A tryptophan on one of the target's helices stood out in a site that also held a short hydrophobic strand and several acidic side chains. The target was a VapC family toxin from a type II toxin-antitoxin system of Gemmatimonadota, and the binder was a 67-residue miniprotein.

Target sequence: MLTSRLAATDLLVMDTHVWVWVSGEAGGTGQIRSDALPTIEDAARSRRLFVCAASVWEIALKAERGTVLVSGDLRSWERDQHQYPGVRILSIDSRLAIDSTQLPRWLRKRDGREHRDPNDRFIVATTRRLNGVLLTCDEEILEYARQGHLRAYDACP

Starting binder: MPRYIVWSELPPDASPAARRARERFLRRYYAANGDPDELRRVGRRAYREAKRDGLDPRLFTVAVRRR

The two are predicted to dock like this:
């Protein structure tokens, strides 16, 4: 279910890119809808703002490959993420790992092939477990939400 | 000095225009030499240029953490 509104009680999950943009600066460089920022900040203060550990893995992997660059070292970057008020990093347990393989059939909008990205599957499974709302700009995830397989909010302006 | 993260990954089938945009982005990133105000300008410019050029503005991001 794709939603255009975020309720004050919603549990919010950020995908990797939304998390990076929110952690950088409030209001950012325009990558996040400005009307979502107060809601995200409120969720952080009330401990309703989450990321999946899959996003930590994604950033770490891409930093190793050189397509993501972090100031200082990766361990220091990770420690500093815990200083963002109310962001809670959720682990991937064995049950979530199985759940990620058993999502409703997910075919890519762009080519009709099965969507196999493990990170996206972990993040979606995390959002479904929480009955939360995934903040994302990813067209493949937004389409999956339109089909009713998770709750999502288009974070792009 | 505030911490920052830079995202410059391209899809495998990226156009030559996208690859040139990445080169400009990285050149400006390195020229900023970790200066937070320059890094913020690099991010804003990359966003504007990607939108102008019909590229995904999420391809080139500079996120500078506030302290």
């Amino acid at each position: 279910m794709l939603t255009s509104r975020l309720a004050a009680t919603d549990l919010l999950v950020m995908d990797t890119h939304v998390w990076v943009w929110v952690s950088g600066e409030a209001g950012g460089t325009g990558q996040i809808r400005s009307d979502a920022l107060p809601t995200i900040e409120d969720a952080a203060r009330s401990r309703r703002l989450f990321v999946c550990a899959a996003s930590v893995w994604e950033i770490a992997l891409k930093a190793e490959r050189g397509t993501v660059l972090v100031s200082g070292d990766l361990r220091s970057w990770e420690r500093d993420q815990h200083q963002y008020p109310g962001v809670r990093i959720l682990s991937i347990d064995s049950r979530l790992a199985i759940d990620s393989t058993q999502l409703p059939r997910w075919l890519r909008k762009r080519d009709g092939r099965e969507h196999r990205d493990p990170n996206d599957r972990f993040i979606v499974a995390t959002t479904r477990r929480l009955n939360g709302v995934l903040l994302t700009c990813d067209e493949e995830i937004l389409e999956y939400a339109r089909q009713g397989h998770l709750r999502a909010y288009d974070a792009c302006p | 000095m505030p911490r920052y993260i830079v995202w410059s990954e391209l899809p495998p089938d990226a156009s030559p225009a996208a690859r040139r945009a990445r080169e400009r982005f990285l050149r400006r990133y390195y020229a900023a030499n970790g200066d937070p105000d320059e890094l913020r300008r690099v991010g804003r410019r990359a966003y504007r240029e990607a939108k102008r050029d019909g590229l995904d503005p999420r391809l080139f991001t500079v996120a500078v953490r506030r302290r």

All structures, and every verdict on binding, were computed rather than measured. Each candidate was made from and compared with the working design, the best so far. Below, substituted residues belong to the binder and their partners to the target.

The first candidate changed valine 6 to leucine and serine 8 to glutamate. The original residues, in and just beyond the first strand, paired backbones with Leu69 and Thr67. This variant was predicted to bind far worse. No reliable complex emerged, perhaps because that pairing was disturbed.

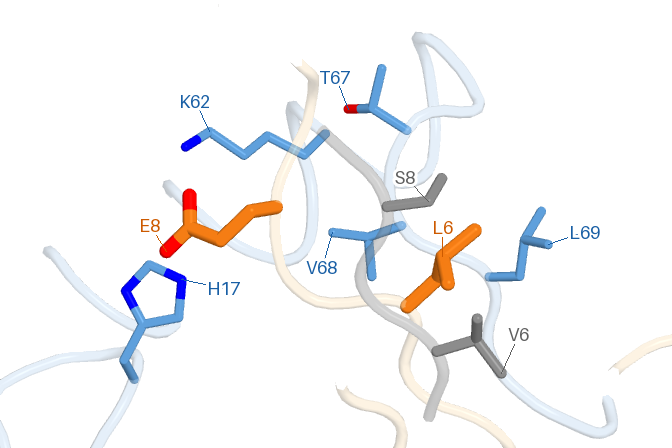
Valine 6 to leucine and serine 8 to glutamate on the earlier pose near Thr67 and Leu69, with old side chains gray, new ones orange and target residues blue. The close-ups each come from a single predicted structure, whose polar contacts are dashed; the discussion ignores those that don't recur across predictions.

Tyrosine 29 to tryptophan altered a first-helix contact with Leu69, while arginine 67 to threonine altered an unengaged terminus. The pair left a weaker predicted binder. Tryptophan still met Leu69, but binder Arg3 no longer rested against Asp80, suggesting a shift in fit.

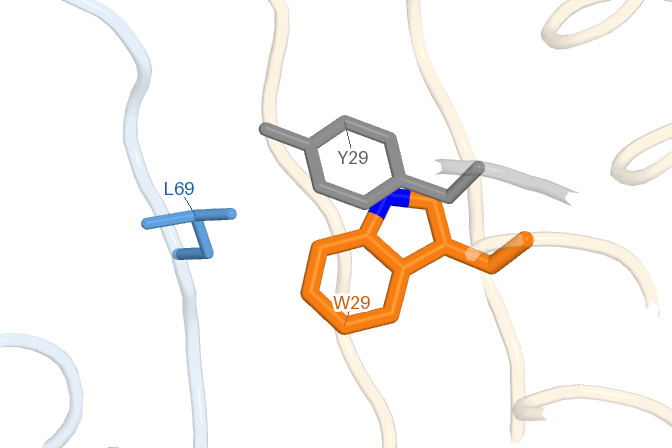
Tyrosine 29 to tryptophan, beside Leu69.

Isoleucine 5 to glycine came with threonine 61 to leucine. The isoleucine had nestled among Val20, Ile59, Val68 and Val70, and the second-strand threonine had hydrogen-bonded to Trp21. The computed effect was strongly negative. The binder could not be placed with confidence, plausibly because a hydrophobic anchor and a hydroxyl disappeared together.

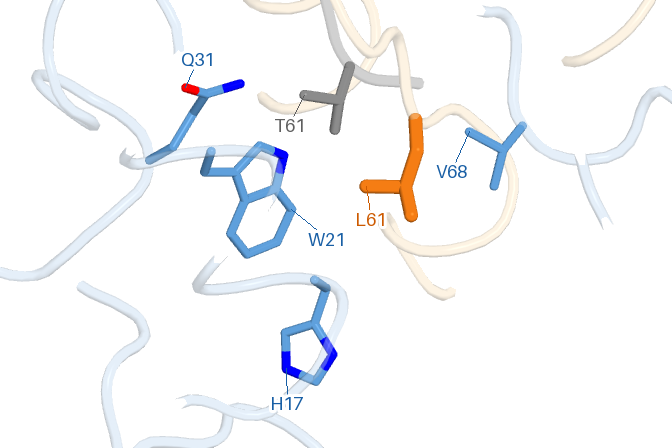
Threonine 61 to leucine, near His17 and Trp21.

The next candidate changed tyrosine 4 to leucine, on the strand against Ser71, and arginine 66 to asparagine, in the tail against Glu25. Modelled binding was worse. The hydrogen bonds to Ser71 survived, but binder Ile5 lost Ile59 and Val68, and binder Tyr29 lost Leu69. New peripheral contacts apparently could not compensate.

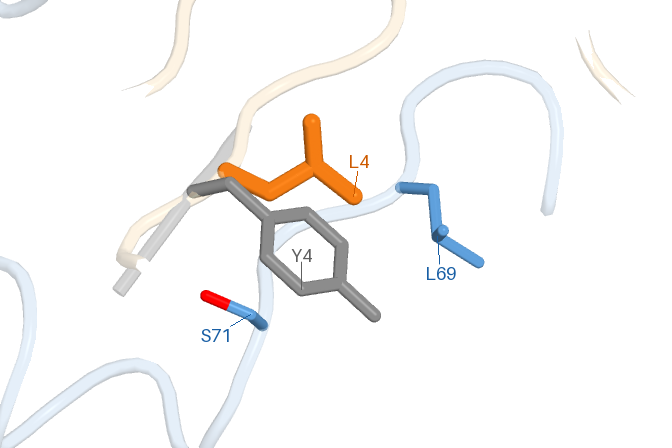
Tyrosine 4 to leucine, near Leu69 and Ser71.

Tyrosine 4 to leucine recurred with serine 8 to aspartate, altering the backbone partners of Ser71 and Thr67. Together they gave a much weaker predicted binder, with no dependable pose. A new carboxylate beside binder Glu9 may have been unfavorable, although its effect was not isolated.

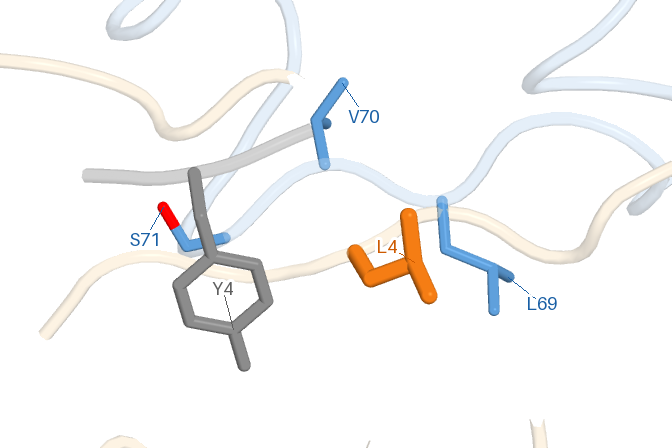
Tyrosine 4 to leucine, overlaid on the earlier pose near Val70 and Ser71.

Glutamate 23 to arginine changed a first-helix position without a steady partner, and arginine 58 to tyrosine changed a loop residue lying against Trp21 and Cys137. The predicted effect was positive, and this became the working design. Tyrosine lay against Trp21 and Gln31, but some contacts elsewhere lapsed, so the interface offered no clear explanation.

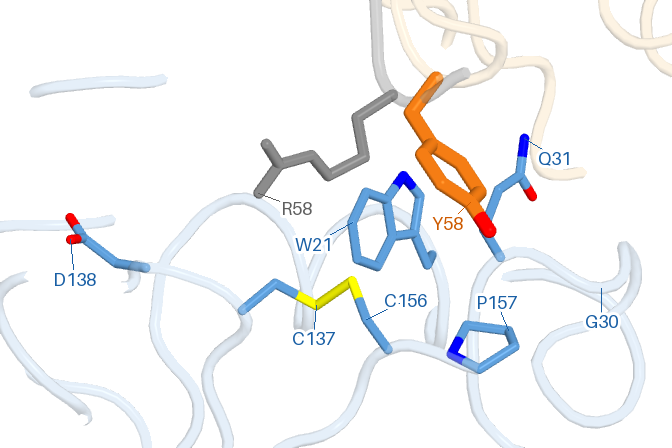
Arginine 58 to tyrosine, among Trp21, Gln31 and Cys137.

Tyrosine 4 to phenylalanine and arginine 66 to tyrosine revisited the neighbors of Ser71 and Glu25. This candidate was expected to bind less well. Phenylalanine preserved the Ser71 contacts, whereas the new tyrosine found no stable partner, pointing to the loss of arginine beside acidic Glu25.

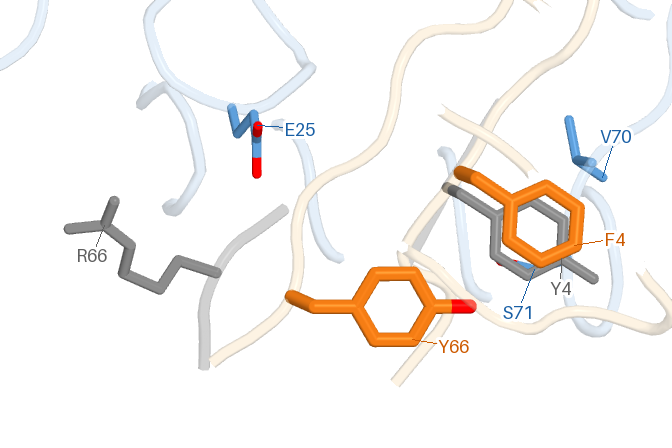
Tyrosine 4 to phenylalanine and arginine 66 to tyrosine, with Ser71 and Glu25.

Arginine 40 to lysine and valine 64 to aspartate both concerned Glu25, held by a salt bridge from the second helix and a backbone hydrogen bond from the second strand, respectively. The substitutions left predicted binding far weaker. No trustworthy pose was found, possibly because aspartate repelled Glu25 or destabilized the strand.

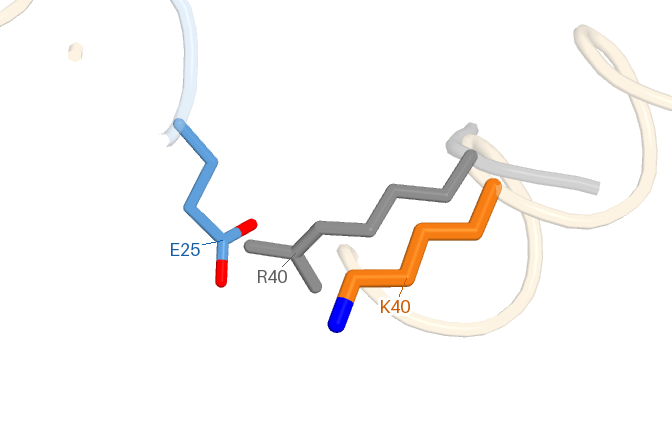
Arginine 40 to lysine, overlaid on the earlier pose beside Glu25.

Arginine 40 to lysine, at the Glu25 salt bridge, was then combined with tyrosine 58 to arginine, a reversion beside Trp21 and Gln31. The computed effect was favorable, and both were carried forward. Lysine kept the bridge, and the restored arginine also reached Cys156, though neither could be credited alone. In hindsight, aspartate 64 was the likelier cause of the preceding loss, and tyrosine 58 seemed dispensable.

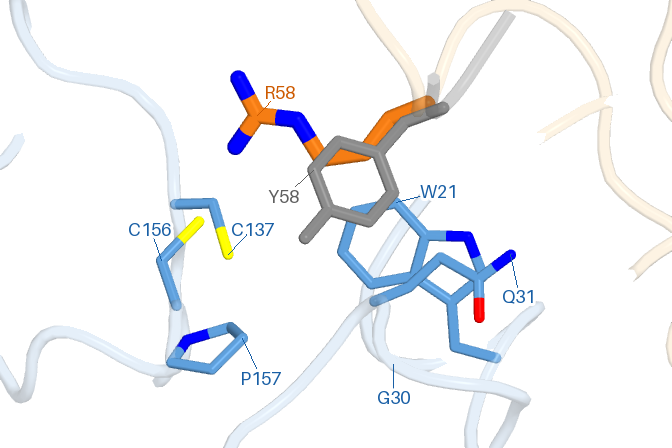
Tyrosine 58 to arginine, among Trp21, Gln31 and Cys156.

Tyrosine 29 to arginine and arginine 44 to isoleucine replaced helical residues that had leaned on Leu69 and grazed Thr29, respectively. The variant bound far worse in the prediction. Isoleucine made no lasting contact, and although the new arginine reached Leu69, binder Val6 lost its side-chain contact there. A charge probably suited this nonpolar patch poorly.

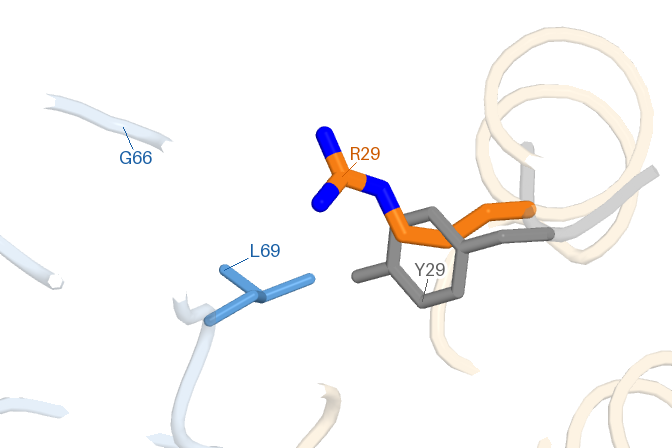
Tyrosine 29 to arginine, near Gly66 and Leu69.

Tyrosine 29 to leucine and arginine 67 to histidine again varied the Leu69 contact and the free terminus. They produced a weaker modelled binder. Leucine only brushed Leu69, and binder Val6 again ceased to pack there, suggesting that hydrophobicity could not replace tyrosine's shape.

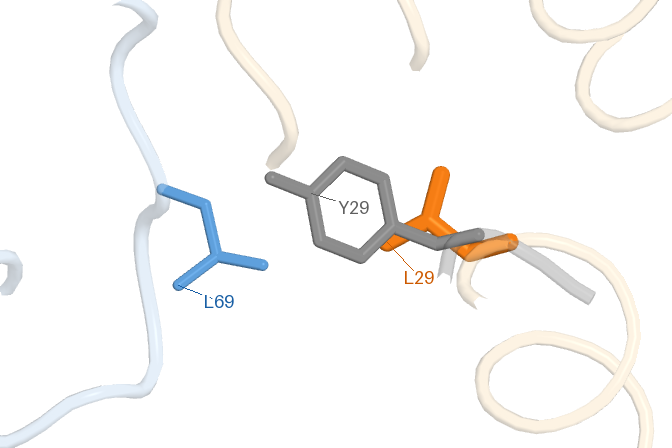
Tyrosine 29 to leucine, beside Leu69.

Arginine 65 to glutamate was paired with arginine 66 to lysine. The former arginine had rested on Glu25 and Tyr84, and the latter had made a backbone hydrogen bond to Glu25. The predicted effect was sharply negative. Glutamate sat near Asp80, where repulsion was likely, lysine made only glancing contacts, and binder Ile5 lost part of its pocket.

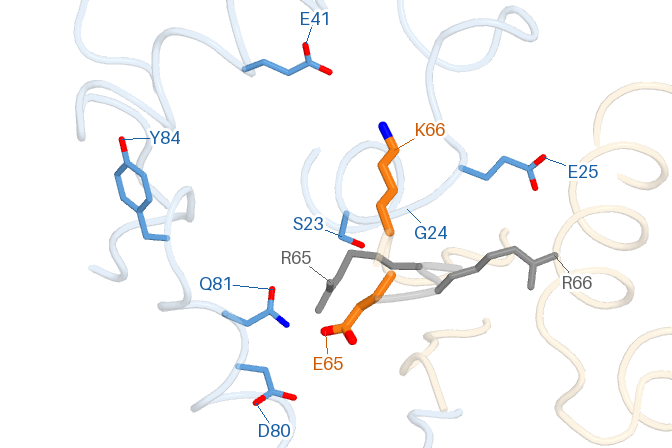
Arginine 65 to glutamate and arginine 66 to lysine, near Glu25, Asp80 and Tyr84.

Isoleucine 5 to methionine changed the occupant of the hydrophobic pocket, which now included Trp77, while arginine 22 to leucine changed a helical residue skimming Gly66 and Thr67. Expected binding was much worse. Methionine missed Ile59, and leucine had no steady partner. A flexible chain may have filled the pocket less well than a branched one.

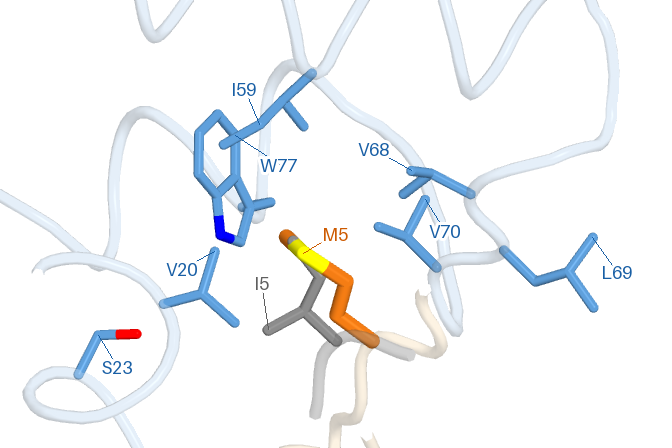
Isoleucine 5 to methionine, among Val20, Ile59, Val68, Val70 and Trp77.

Glutamate 9 to glutamine, in the loop against Lys62 and Thr67, accompanied arginine 65 to lysine, against Glu25 and Tyr84. The exchanges left a far weaker predicted binder. Glutamine retained both neighbors but lacked a charge to complement Lys62, while lysine lost Tyr84 and touched other residues only lightly. Either could have been responsible.

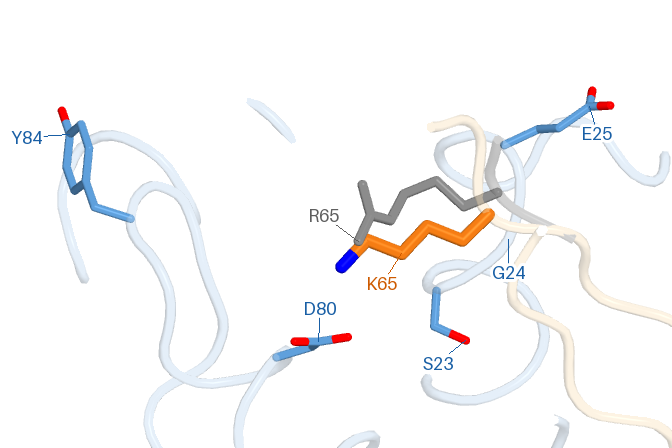
Arginine 65 to lysine, near Glu25, Asp80 and Tyr84.

Valine 6 to asparagine and tryptophan 7 to threonine altered the strand partner of Leu69 and a ring contacting Thr16, His17, Val20, Glu58, Lys62 and Val68. The modelled effect was severely negative. No convincing complex formed, probably in part because threonine could not cover so broad a surface.

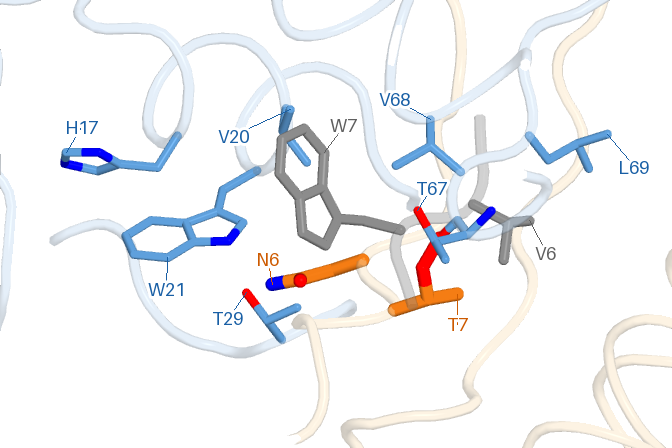
Valine 6 to asparagine and tryptophan 7 to threonine, near His17, Val20, Val68 and Leu69.

Proline 36 to alanine and tyrosine 47 to threonine both fell in the second helix, where only the tyrosine had steadily touched the target, at Gly30. This candidate was predicted to bind better and became the working design. Alanine remained unengaged and threonine merely grazed Gln31, so the contacts did not explain the gain.

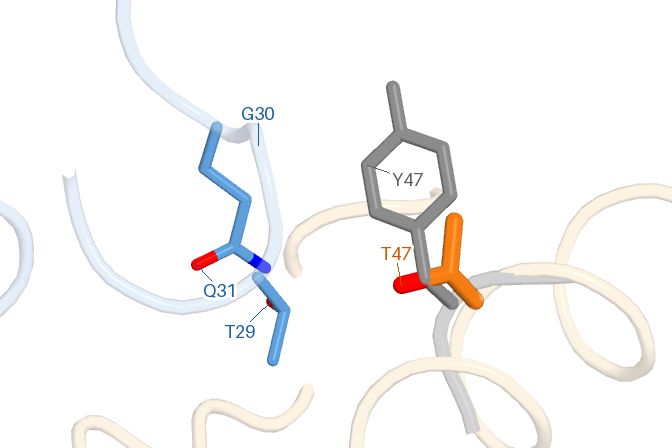
Tyrosine 47 to threonine, near Thr29, Gly30 and Gln31.

Tyrosine 4 to glutamine and valine 64 to histidine replaced the backbone partners of Ser71 and Glu25. They left computed binding far weaker, and the binder's placement was uncertain. Both original residues favor strands and may have held the backbone in position for those bonds.

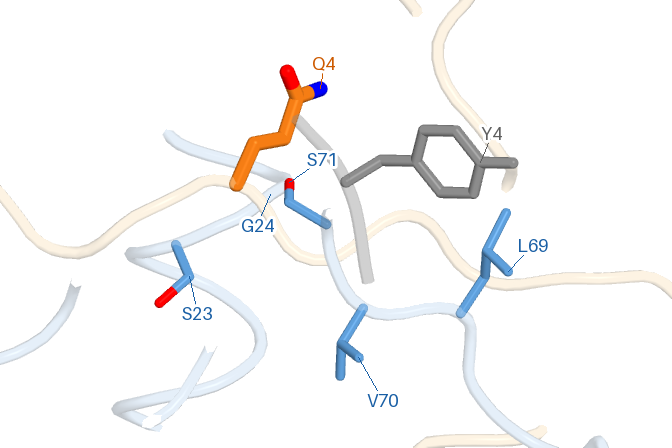
Tyrosine 4 to glutamine, near Leu69, Val70 and Ser71.

The best design therefore carried glutamate 23 to arginine, proline 36 to alanine, arginine 40 to lysine and tyrosine 47 to threonine. It was predicted to bind far better than the starting design, through a confidently modelled interface.

Final binder: MPRYIVWSELPPDASPAARRARRRFLRRYYAANGDADELKRVGRRATREAKRDGLDPRLFTVAVRRR

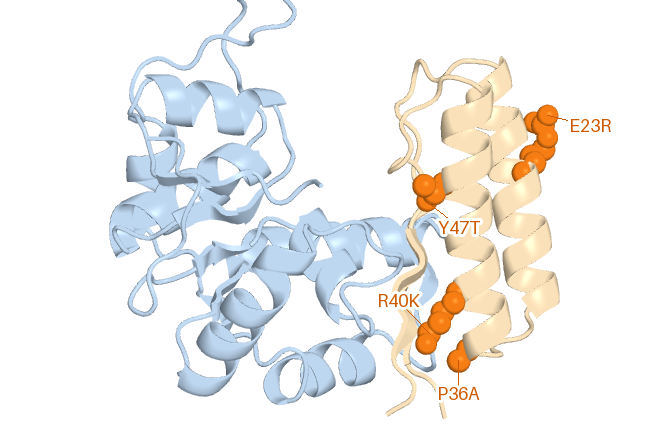
The final complex, with the target pale blue, the binder pale orange and side chains differing from the start as orange spheres.

Overall, the predictions favored a binder whose residues 4 to 8 ran along target Thr67 to Ser71, with branched Ile5 in the hydrophobic pocket and bulky Trp7 against His17 and Lys62. Aromatic Tyr4 on the binder covered Val70 and Ser71, while its Val6 and Tyr29 shared Leu69. Around this core, the models preferred an acid at binder position 9 beside Lys62, a hydrogen-bonding threonine at 61 against Trp21, and, around Glu25, lysine at 40, valine at 64 and arginines at 65 and 66. They disfavored candidates that shrank the hydrophobic anchors, replaced tyrosine 4 or 29, or placed acids at 8, 64 or 65. Because substitutions always came in pairs, these preferences for individual positions remained inferences.